Editing an antibody Fv against an RsaL-like helix-turn-helix protein

The starting design is an antibody Fv that sits across a helical stretch, and the neighbouring loops, of an RsaL-like HTH domain-containing protein from Aquitalea. All the structures and binding effects here come from computation, and none has been measured.

Target sequence: MNNLQRRRELFRAGDYGLLRQLLGMSQAQFWSAIGVSQAAGSRYEASGFAPETITHALRLTHVENIDFRTVSADNIRTTA

Starting design: VH: EVQLVESGGGLIQPGGSLRLSCVVSGFTVSKSAMSWIRQAPGKGLEWVSVIQRNGKIQYADSVKGRFTISRDSSQNTLYLQMNSLRAEDTAVYYCAREGFGLDAWGQGTLVTVSS VL: DIQMTQSPSPLSASVGDRVTITCQASQDVETLLNWYQQKPGKAPKLLIHDASSLHAGVPSRFSGSGSGTDFTFTISSLQPEDIATYYCQQSYSPELTFGGGTKVEIK

Computed backbone of the complex, before any changes:
């Protein structure tokens, strides 16, 4: 199973914490990327429930957009 | 249809033990955060414990070391093992699911701790 | 633990009155504040989550507002079926503490 398929599976299941771990992101990094506080994100990870606007943002940013950045997890960051 | 049904309450002497069960249907117990909340007769709601979706557990200070929360996905059941019971533990015990807030509750089971 | 203080408690009002209940948190909880209704002999019901979001099926006469430490719950026109105790509850931390409750009675 490739990384994109795994991200999609975790997202559909409501496994936002595992999705974040797969991406190697801290809670603050993951949730702030879509305008959500770390505390609110922690509740969504704990419950597996999030508002529709939040789940839409998750899908675009952490599921599908990572696929757009293609193959390298480092591509999004400017490295020296 | 989401349903939660508690059982296992009853009359017990101080120092005794009881195990509460909460059988859920309409969702999988391990796919949500699950809490126990209690209410002493004529008093307010008191959160007791949570087991989060990822298995992390928290307890209220008043029950830490005496109560153990657990779940069994094969039976779709949440448990609360209550040891070293005290009179102050007398309450109706509710199980609840966290969605947007605590959006599903059982009807409760009464635990009475009395000589 | 984050402590939640509700007022008034109790509260008496007439049918048709606007009822306001306040809830104060001991620290900033952002908007992670929920409101519940409990009728005698029944389990609590979620009314409002995230300070102001109405839970599905809840009548529009119920509303909530606030952020940080100060929150308000309002019934715009009290109905007889609204006789209940109302609780706030923070979800900022995993230790989901409740307010002491506000019993609403009809005069």
């Amino acid at each position: 199973m490739n990384n994109l398929q795994r991200r999609r599976e975790l997202f559909r299941a409501g496994d936002y914490g595992l999705l974040r771990q797969l991406l190697g992101m801290s809670q603050a990094q993951f949730w702030s990327a879509i305008g959500v506080s770390q505390a609110a994100g922690s509740r969504y990870e704990a419950s597996g429930f999030a508002p529709e606007t939040i789940t839409h943002a998750l899908r675009l940013t952490h599921v599908e957009n990572i696929d757009f950045r293609t193959v390298s997890a480092d591509n999004i960051r400017t490295t020296a | 249809e989401v349903q939660l049904v508690e059982s296992g309450g009853g009359l017990i002497q101080p120092g005794g033990s009881l195990r509460l069960s909460c059988v859920v249907s309409g969702f999988t117990v391990s796919k949500s955060a699950m809490s126990w909340i209690r209410q002493a007769p004529g008093k307010g709601l008191e959160w007791v414990s949570v087991i989060q979706r990822n298995g992390k557990i928290q307890y209220a200070d008043s029950v830490k070391g005496r109560f153990t929360i657990s779940r069994d996905s094969s039976q779709n059941t949440l448990y609360l093992q209550m040891n070293s019971l005290r009179a102050e533990d007398t309450a109706v015990y509710y199980c609840a699911r966290e969605g947007f807030g605590l959006d599903a509750w059982g009807q409760g089971t009464l635990v009475t701790v009395s000589s | 633990d984050i402590q939640m203080t509700q007022s008034p408690s109790p509260l008496s009002a007439s049918v048709g009155d606007r009822v306001t209940i306040t809830c104060q948190a001991s620290q900033d909880v952002e908007t992670l504040l929920n409101w519940y209704q409990q009728k005698p002999g029944k389990a609590p019901k979620l009314l409002i989550h995230d300070a102001s979001s109405l839970h599905a099926g809840v009548p529009s006469r119920f509303s909530g507002s606030g952020s940080g430490t100060d929150f308000t719950f309002t019934i715009s026109s009290l109905q007889p079926e609204d006789i209940a105790t109302y609780y706030c509850q923070q979800s900022y931390s995993p230790e989901l503490t409740f307010g002491g409750g506000t019993k609403v009675e009809i005069k």

Numbering is sequential along each chain and follows no antibody scheme. In CDR-H2, heavy-chain Gln52 rests on target Ala46, while heavy-chain Arg53 reaches the target's Ala13 to Asp15 segment. In CDR-H3, heavy-chain Glu98 pairs with target Arg43, and heavy-chain Phe100 covers the target loop from Phe49 to Pro51. Light-chain Glu30, Leu32, Ser91 and Tyr92 line the target between Ser37 and Arg43. Each mutant is made from the best design so far, initially this one.

1. The mutant combines heavy-chain Gln52Asn and Glu98Leu. Gln52 lies against target Ala46, and Glu98 forms a salt bridge with target Arg43 while touching Ser47. Placed in the starting design, the pair shifts predicted binding very unfavorably. No reliable pose emerges. Leucine cannot balance the arginine's charge, which is a plausible cause, but the two edits are not separated.

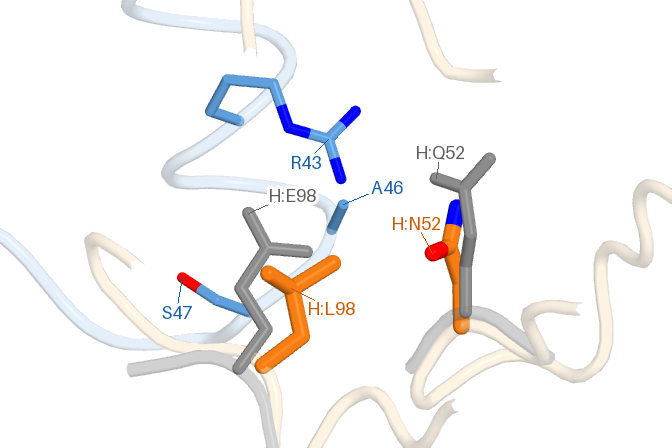
Heavy-chain Glu98Leu and Gln52Asn, overlaid on the earlier pose near target Arg43, Ala46 and Ser47, with old side chains gray, new ones orange and target residues blue. These views use one predicted model apiece and draw its polar contacts as dashes; the discussion ignores those that don't recur across predictions.

2. Light-chain Ser91Asp changes a CDR-L3 residue that touches target Arg43 and hydrogen-bonds to it through its own backbone. The predicted effect on binding, judged against the starting design, is a large reduction. The model cannot place the complex with confidence. An acid near an arginine sounds attractive, but heavy-chain Glu98 already pairs with Arg43, and a second carboxylate may be costly to bury here.

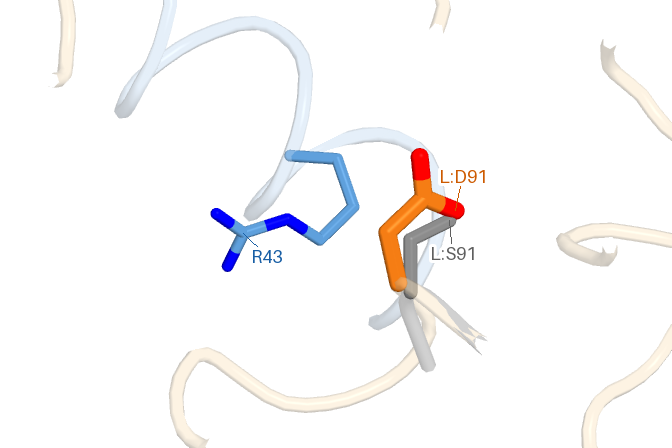
Light-chain Ser91Asp, overlaid on the earlier pose beside target Arg43.

3. Light-chain Leu32Trp replaces the CDR-L1 leucine that lies on target Ala39 and Ala40. Per the model, binding moves sharply downward, and the pose becomes uncertain. Two alanines make a shallow helical surface, which probably leaves no pocket for an indole ring.

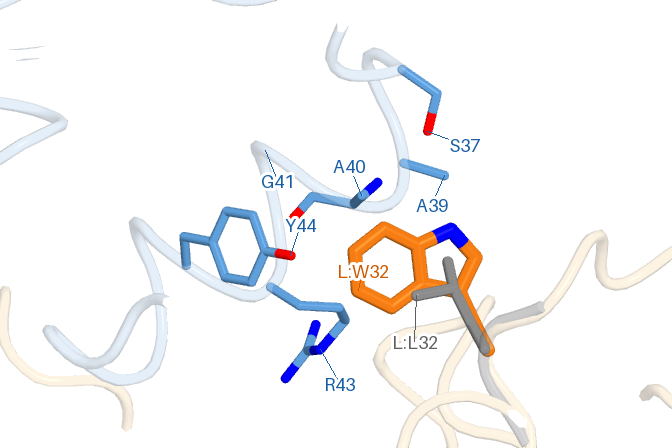
Light-chain Leu32Trp, overlaid on the earlier pose near target Ala39, Ala40, Arg43 and Tyr44.

4. Heavy-chain Arg53Ile comes with light-chain Leu32Val. Arg53 forms a salt bridge with target Asp15, hydrogen-bonds to the backbones of Ala13 and Ala46, and touches Gly14 and Gly48. Leu32 covers the target's two helical alanines. Swapped into the starting design, these edits severely impair predicted binding, leaving no dependable pose. Isoleucine has none of arginine's polar side-chain chemistry and valine has less reach than leucine, so either could be responsible.

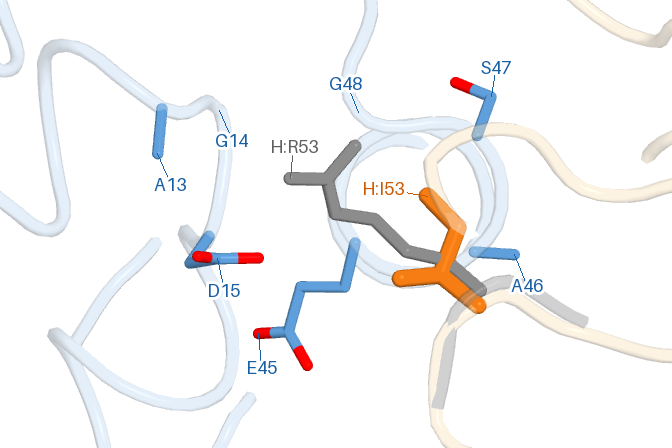
Heavy-chain Arg53Ile, overlaid on the earlier pose near target Ala13 to Asp15 and Glu45 to Gly48.

5. Heavy-chain Gln52Tyr and Glu98Leu replace the residues facing target Ala46 and Arg43, respectively. Under these edits, modelled binding is much worse, and the complex has no trustworthy arrangement. Glu98Leu is shared with mutant 1, which casts suspicion on the lost salt bridge, although position 52 changes both times.

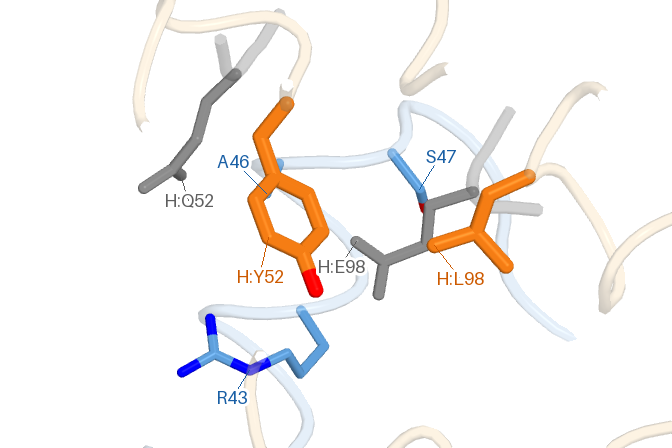
Heavy-chain Glu98Leu and Gln52Tyr, with target Arg43, Ala46 and Ser47.

6. Light-chain Ser91Gln and Tyr92Ile alter adjacent CDR-L3 residues, the first touching target Arg43 and the second Ala39. Together they appear to improve predicted binding, and this becomes the best design so far. Gln91 keeps the backbone hydrogen bond to Arg43, and Ile92 covers both Ala39 and Ala40. Light-chain Leu32 leaves Ala39 and joins light-chain Pro94 against Arg43. Heavy-chain Arg53 trades packing with target Gly14 for Ala46, and heavy-chain Phe100 loses target Pro51. A compact aliphatic side chain may suit the alanine patch better than a ring, though this mutant alone cannot assign the credit.

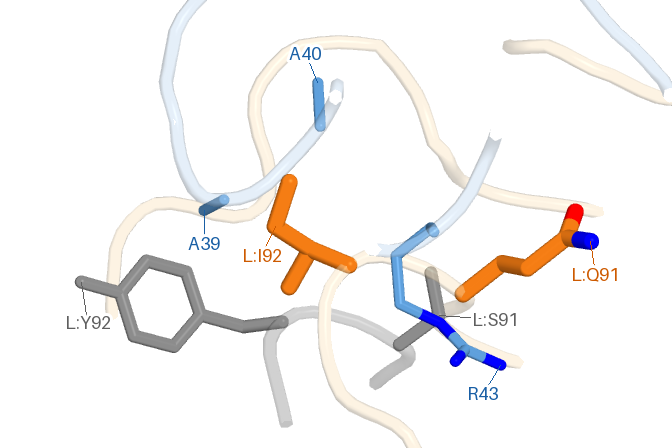
Light-chain Tyr92Ile and Ser91Gln, with target Ala39, Ala40 and Arg43.

7. Heavy-chain Arg97Tyr changes a residue at the base of CDR-H3 that has no persistent contact with the target. Placed in the best design so far, it shifts predicted binding favorably and is carried forward. Tyr97 now lies against target Phe49. Light-chain Asp50 picks up target Pro51, heavy-chain Glu98 sits against Ser47, and heavy-chain Arg53 slips off Gly48. The likely benefit is an added aromatic partner for the target's phenylalanine.

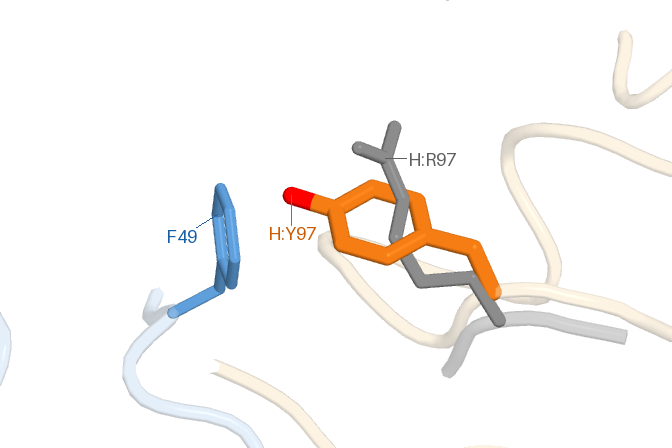
Heavy-chain Arg97Tyr, with target Phe49.

8. Light-chain Glu30Tyr and Asp50Glu come together. Glu30 hydrogen-bonds to target Ser37, and Asp50, in CDR-L2, touches target Pro51. Their computed effect on binding, judged against the best design so far, is a large reduction. No convincing pose is found. The ring may disrupt the bond to Ser37, or the longer acid may crowd Pro51.

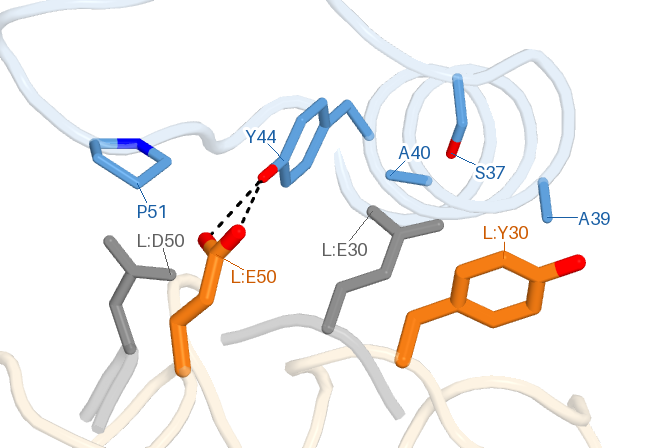
Light-chain Asp50Glu and Glu30Tyr, with target Ser37, Ala39, Ala40, Tyr44 and Pro51.

9. Heavy-chain Ala33Leu is paired with light-chain Glu30Gly. Ala33, in CDR-H1, only grazes target Ala46 and Ser47, while Glu30 supplies the hydrogen bond to Ser37. Per the model, binding falls far below that of the best design so far, and the docking is unresolved. Glycine removes the bonding side chain, and leucine may overfill a space suited to a methyl group. Either would fit the result.

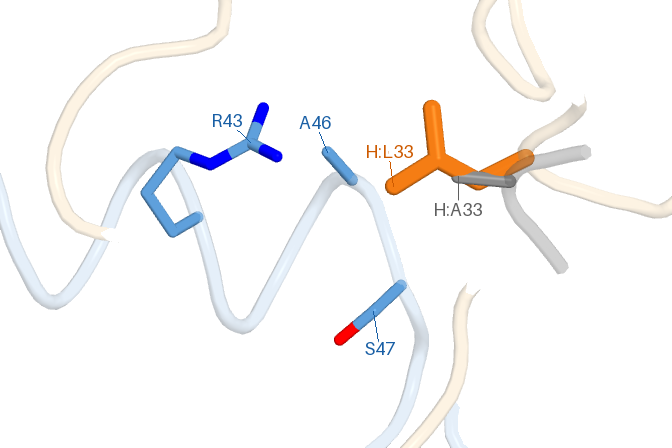
Heavy-chain Ala33Leu, with target Arg43, Ala46 and Ser47.

10. The edits are heavy-chain Ser32Gly and Arg53Thr. Ser32 hydrogen-bonds to the backbone of target Ser47, and Arg53 ties together target Ala13, Asp15 and Ala46. Swapped into the best design so far, they greatly impair predicted binding. Gly32 merely brushes Ser47, and Thr53 hydrogen-bonds to the Ala46 backbone but reaches neither Ala13 nor Asp15. The loss of these polar links probably explains the drop, with each edit's share unknown.

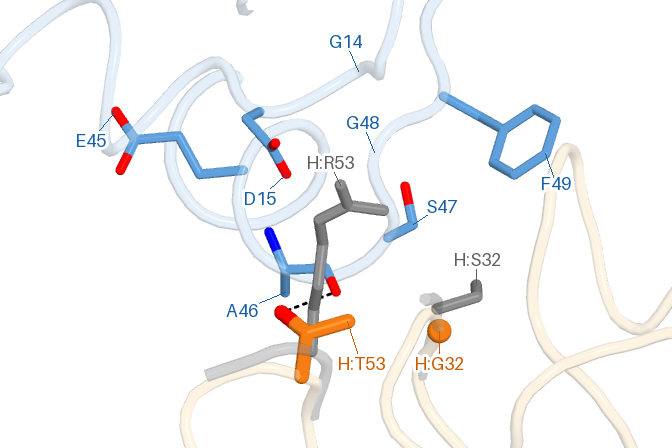
Heavy-chain Arg53Thr and Ser32Gly, with target Gly14, Asp15 and Glu45 to Phe49.

11. Heavy-chain Gly99Leu accompanies light-chain Ile92Gln. Gly99 skims target Ser47 and Phe49, and Ile92 covers Ala39 and Ala40. Under this pair, binding is predicted to be far worse, with no well-defined pose. Glutamine puts a polar amide on a nonpolar patch, while leucine adds bulk where CDR-H3 may need glycine's small size or flexibility.

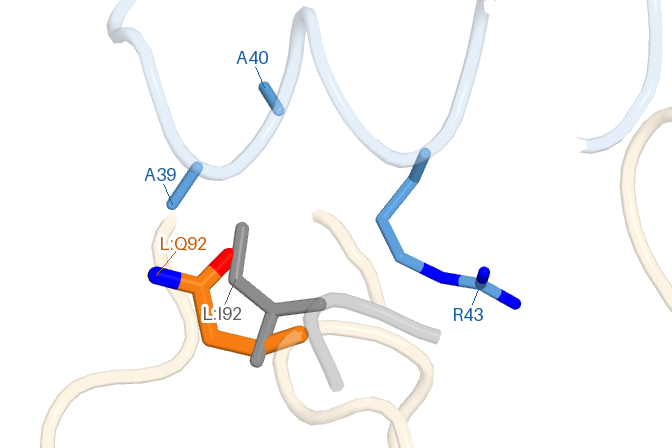
Light-chain Ile92Gln, overlaid on the earlier pose near target Ala39, Ala40 and Arg43.

12. Heavy-chain Gln52Asp and Phe100Tyr replace the residue on target Ala46 and the ring on target Phe49 and Ala50. The pair appears to improve modelled binding, and the mutant becomes the best design so far. Asp52 still touches Ala46, and Tyr100 keeps Phe49 but loses Ala50. Heavy-chain Arg53 adds contacts with target Ser47 and Gly48, and heavy-chain Asn54 gains a hydrogen bond to the backbone of target Glu45. The shorter residue at 52 may let CDR-H2 settle closer, though both edits arrive at once.

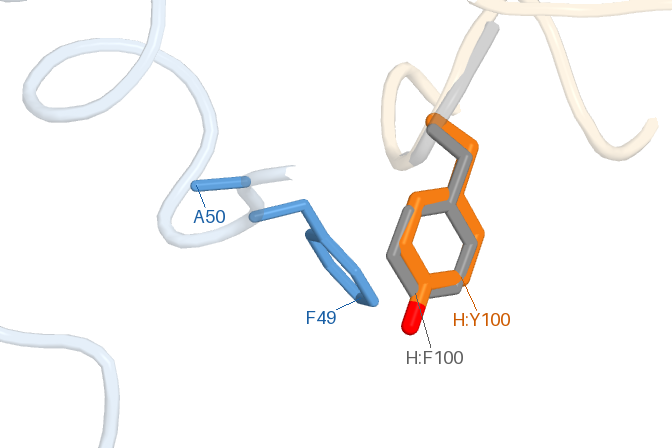
Heavy-chain Phe100Tyr, with target Phe49 and Ala50.

13. Light-chain Gln91Ser restores the original residue where the binder's backbone hydrogen-bonds to target Arg43. Placed in the best design so far, it leaves predicted binding about where it was, and Gln91 stays. Serine makes the same backbone bond. Either neutral polar side chain seems acceptable, unlike aspartate, and this suggests that the gain in mutant 6 owes more to Ile92.

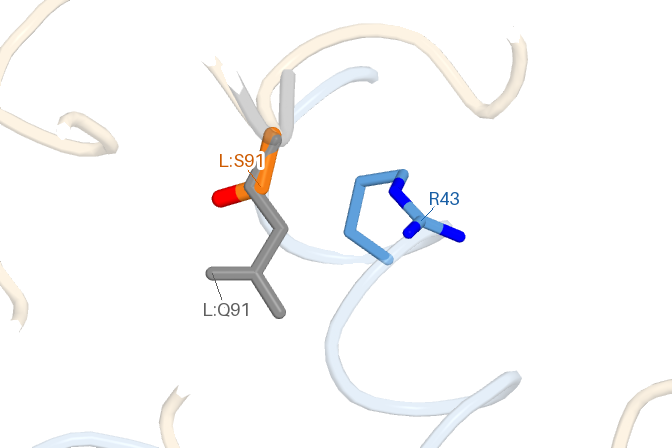
Light-chain Gln91Ser, with target Arg43.

14. Heavy-chain Arg53Ala is combined with heavy-chain Gly99Asp. Arg53 now pairs with target Asp15, bonds to the backbones of Ala13, Gly14 and Ala46, and lies along Ala46 to Gly48. Gly99 lightly touches target Ser47 and Phe49. The predicted effect on binding is a steep reduction, and no credible pose remains. Alanine gives up the arginine's side-chain network, as isoleucine and threonine do, but an acid beside Phe49 could also be costly.

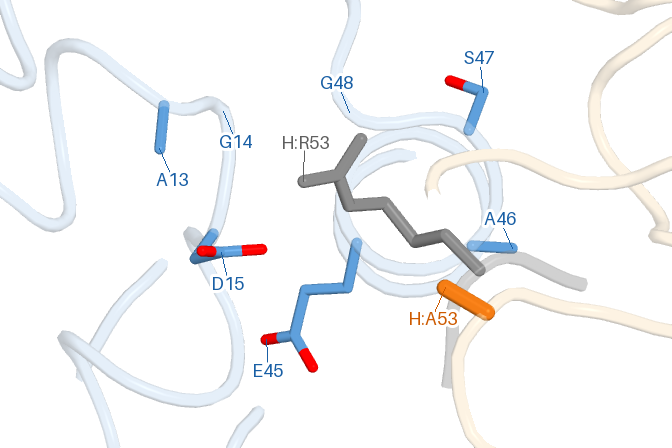
Heavy-chain Arg53Ala, overlaid on the earlier pose near target Ala13 to Asp15 and Glu45 to Gly48.

15. Heavy-chain Asp52Tyr and Gly99Leu enlarge two residues, one against target Ala46 and the other just touching Ser47 and Phe49. Per the model, binding moves far downward from the best design so far. The pose is again uncertain. Crowding is a reasonable guess, and each edit has already appeared in a much poorer mutant, but neither is tested alone.

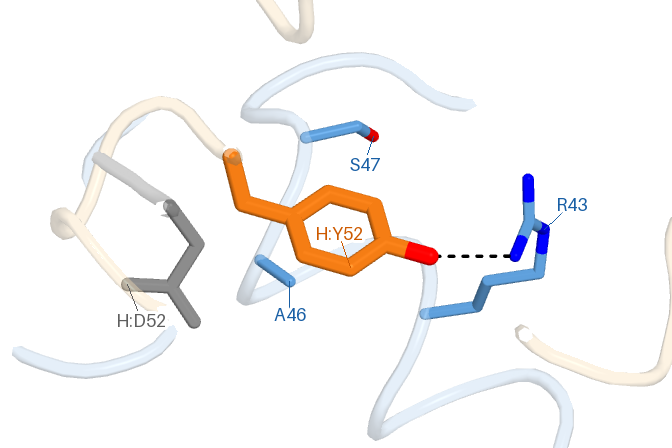
Heavy-chain Asp52Tyr, with target Arg43, Ala46 and Ser47.

16. Heavy-chain Glu98Pro and light-chain Pro94Asp change two neighbours of target Arg43. Glu98 makes the salt bridge and touches Ser47, while Pro94 rests against the arginine. Swapped into the best design so far, they strongly impair computed binding. Pro98 has no lasting target contact, and Asp94 takes over the salt bridge. Heavy-chain Tyr100 gains target Ala50, but heavy-chain Asn54 loses its bond to Glu45 and light-chain Ile92 loses Ala40. Moving the charge evidently does not compensate, perhaps because proline also reshapes CDR-H3.

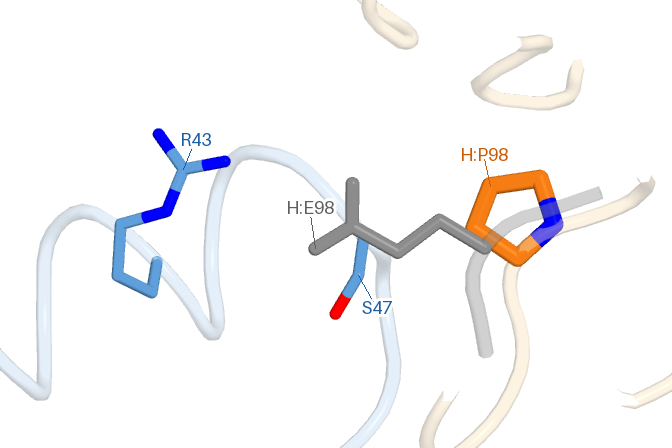
Heavy-chain Glu98Pro, with target Arg43 and Ser47.

17. Heavy-chain Tyr100Phe removes the hydroxyl from a ring lying against target Phe49. Under this edit, predicted binding is essentially unaffected, and Tyr100 stays. Phenylalanine makes the same contact, so the hydroxyl seems dispensable. By inference, Asp52 is the likelier source of the gain in mutant 12.

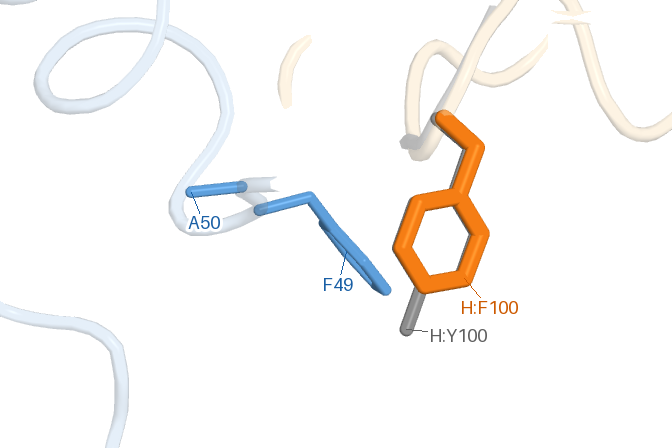
Heavy-chain Tyr100Phe, with target Phe49 and Ala50.

The best design overall is mutant 12, which carries heavy-chain Gln52Asp, Arg97Tyr and Phe100Tyr with light-chain Ser91Gln and Tyr92Ile. It is predicted to bind far better than the start, and its interface is modelled with confidence.

Final design: VH: EVQLVESGGGLIQPGGSLRLSCVVSGFTVSKSAMSWIRQAPGKGLEWVSVIDRNGKIQYADSVKGRFTISRDSSQNTLYLQMNSLRAEDTAVYYCAYEGYGLDAWGQGTLVTVSS VL: DIQMTQSPSPLSASVGDRVTITCQASQDVETLLNWYQQKPGKAPKLLIHDASSLHAGVPSRFSGSGSGTDFTFTISSLQPEDIATYYCQQQISPELTFGGGTKVEIK

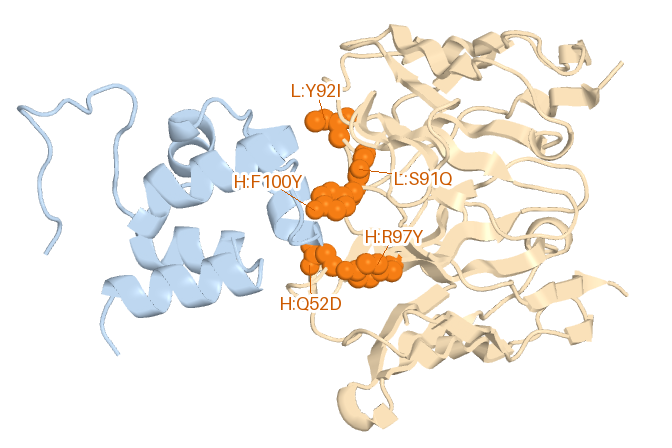
The whole final complex, with the target pale blue, the binder pale orange and the side chains that differ from the start as orange spheres.

For this target, the predictions favor a binder that meets two charges and covers two nonpolar patches. Heavy-chain Arg53 supplies the long, positive side chain for target Asp15 and the nearby backbone, and heavy-chain Glu98 supplies the acid for target Arg43. Every mutant that replaces either fares much worse, although always alongside a second edit. Target Phe49 is best served by aromatic rings, with tyrosine at heavy-chain 97 and either tyrosine or phenylalanine at 100. The helical face around target Ala39 and Ala40 suits medium aliphatic side chains, namely light-chain Ile92 and Leu32.

Around these, the models favor heavy-chain Asp52 against target Ala46, with heavy-chain Asn54 bonding to the Glu45 backbone, and serine or glutamine at light-chain 91. They give no reason to change heavy-chain Ser32 or light-chain Glu30, Asp50 and Pro94. The clearest things to avoid are aspartate at light-chain 91 and tryptophan at light-chain 32. Paired edits also argue, less firmly, against enlarging heavy-chain Ala33 or Gly99, placing tyrosine at heavy-chain 52, or putting glutamine at light-chain 92.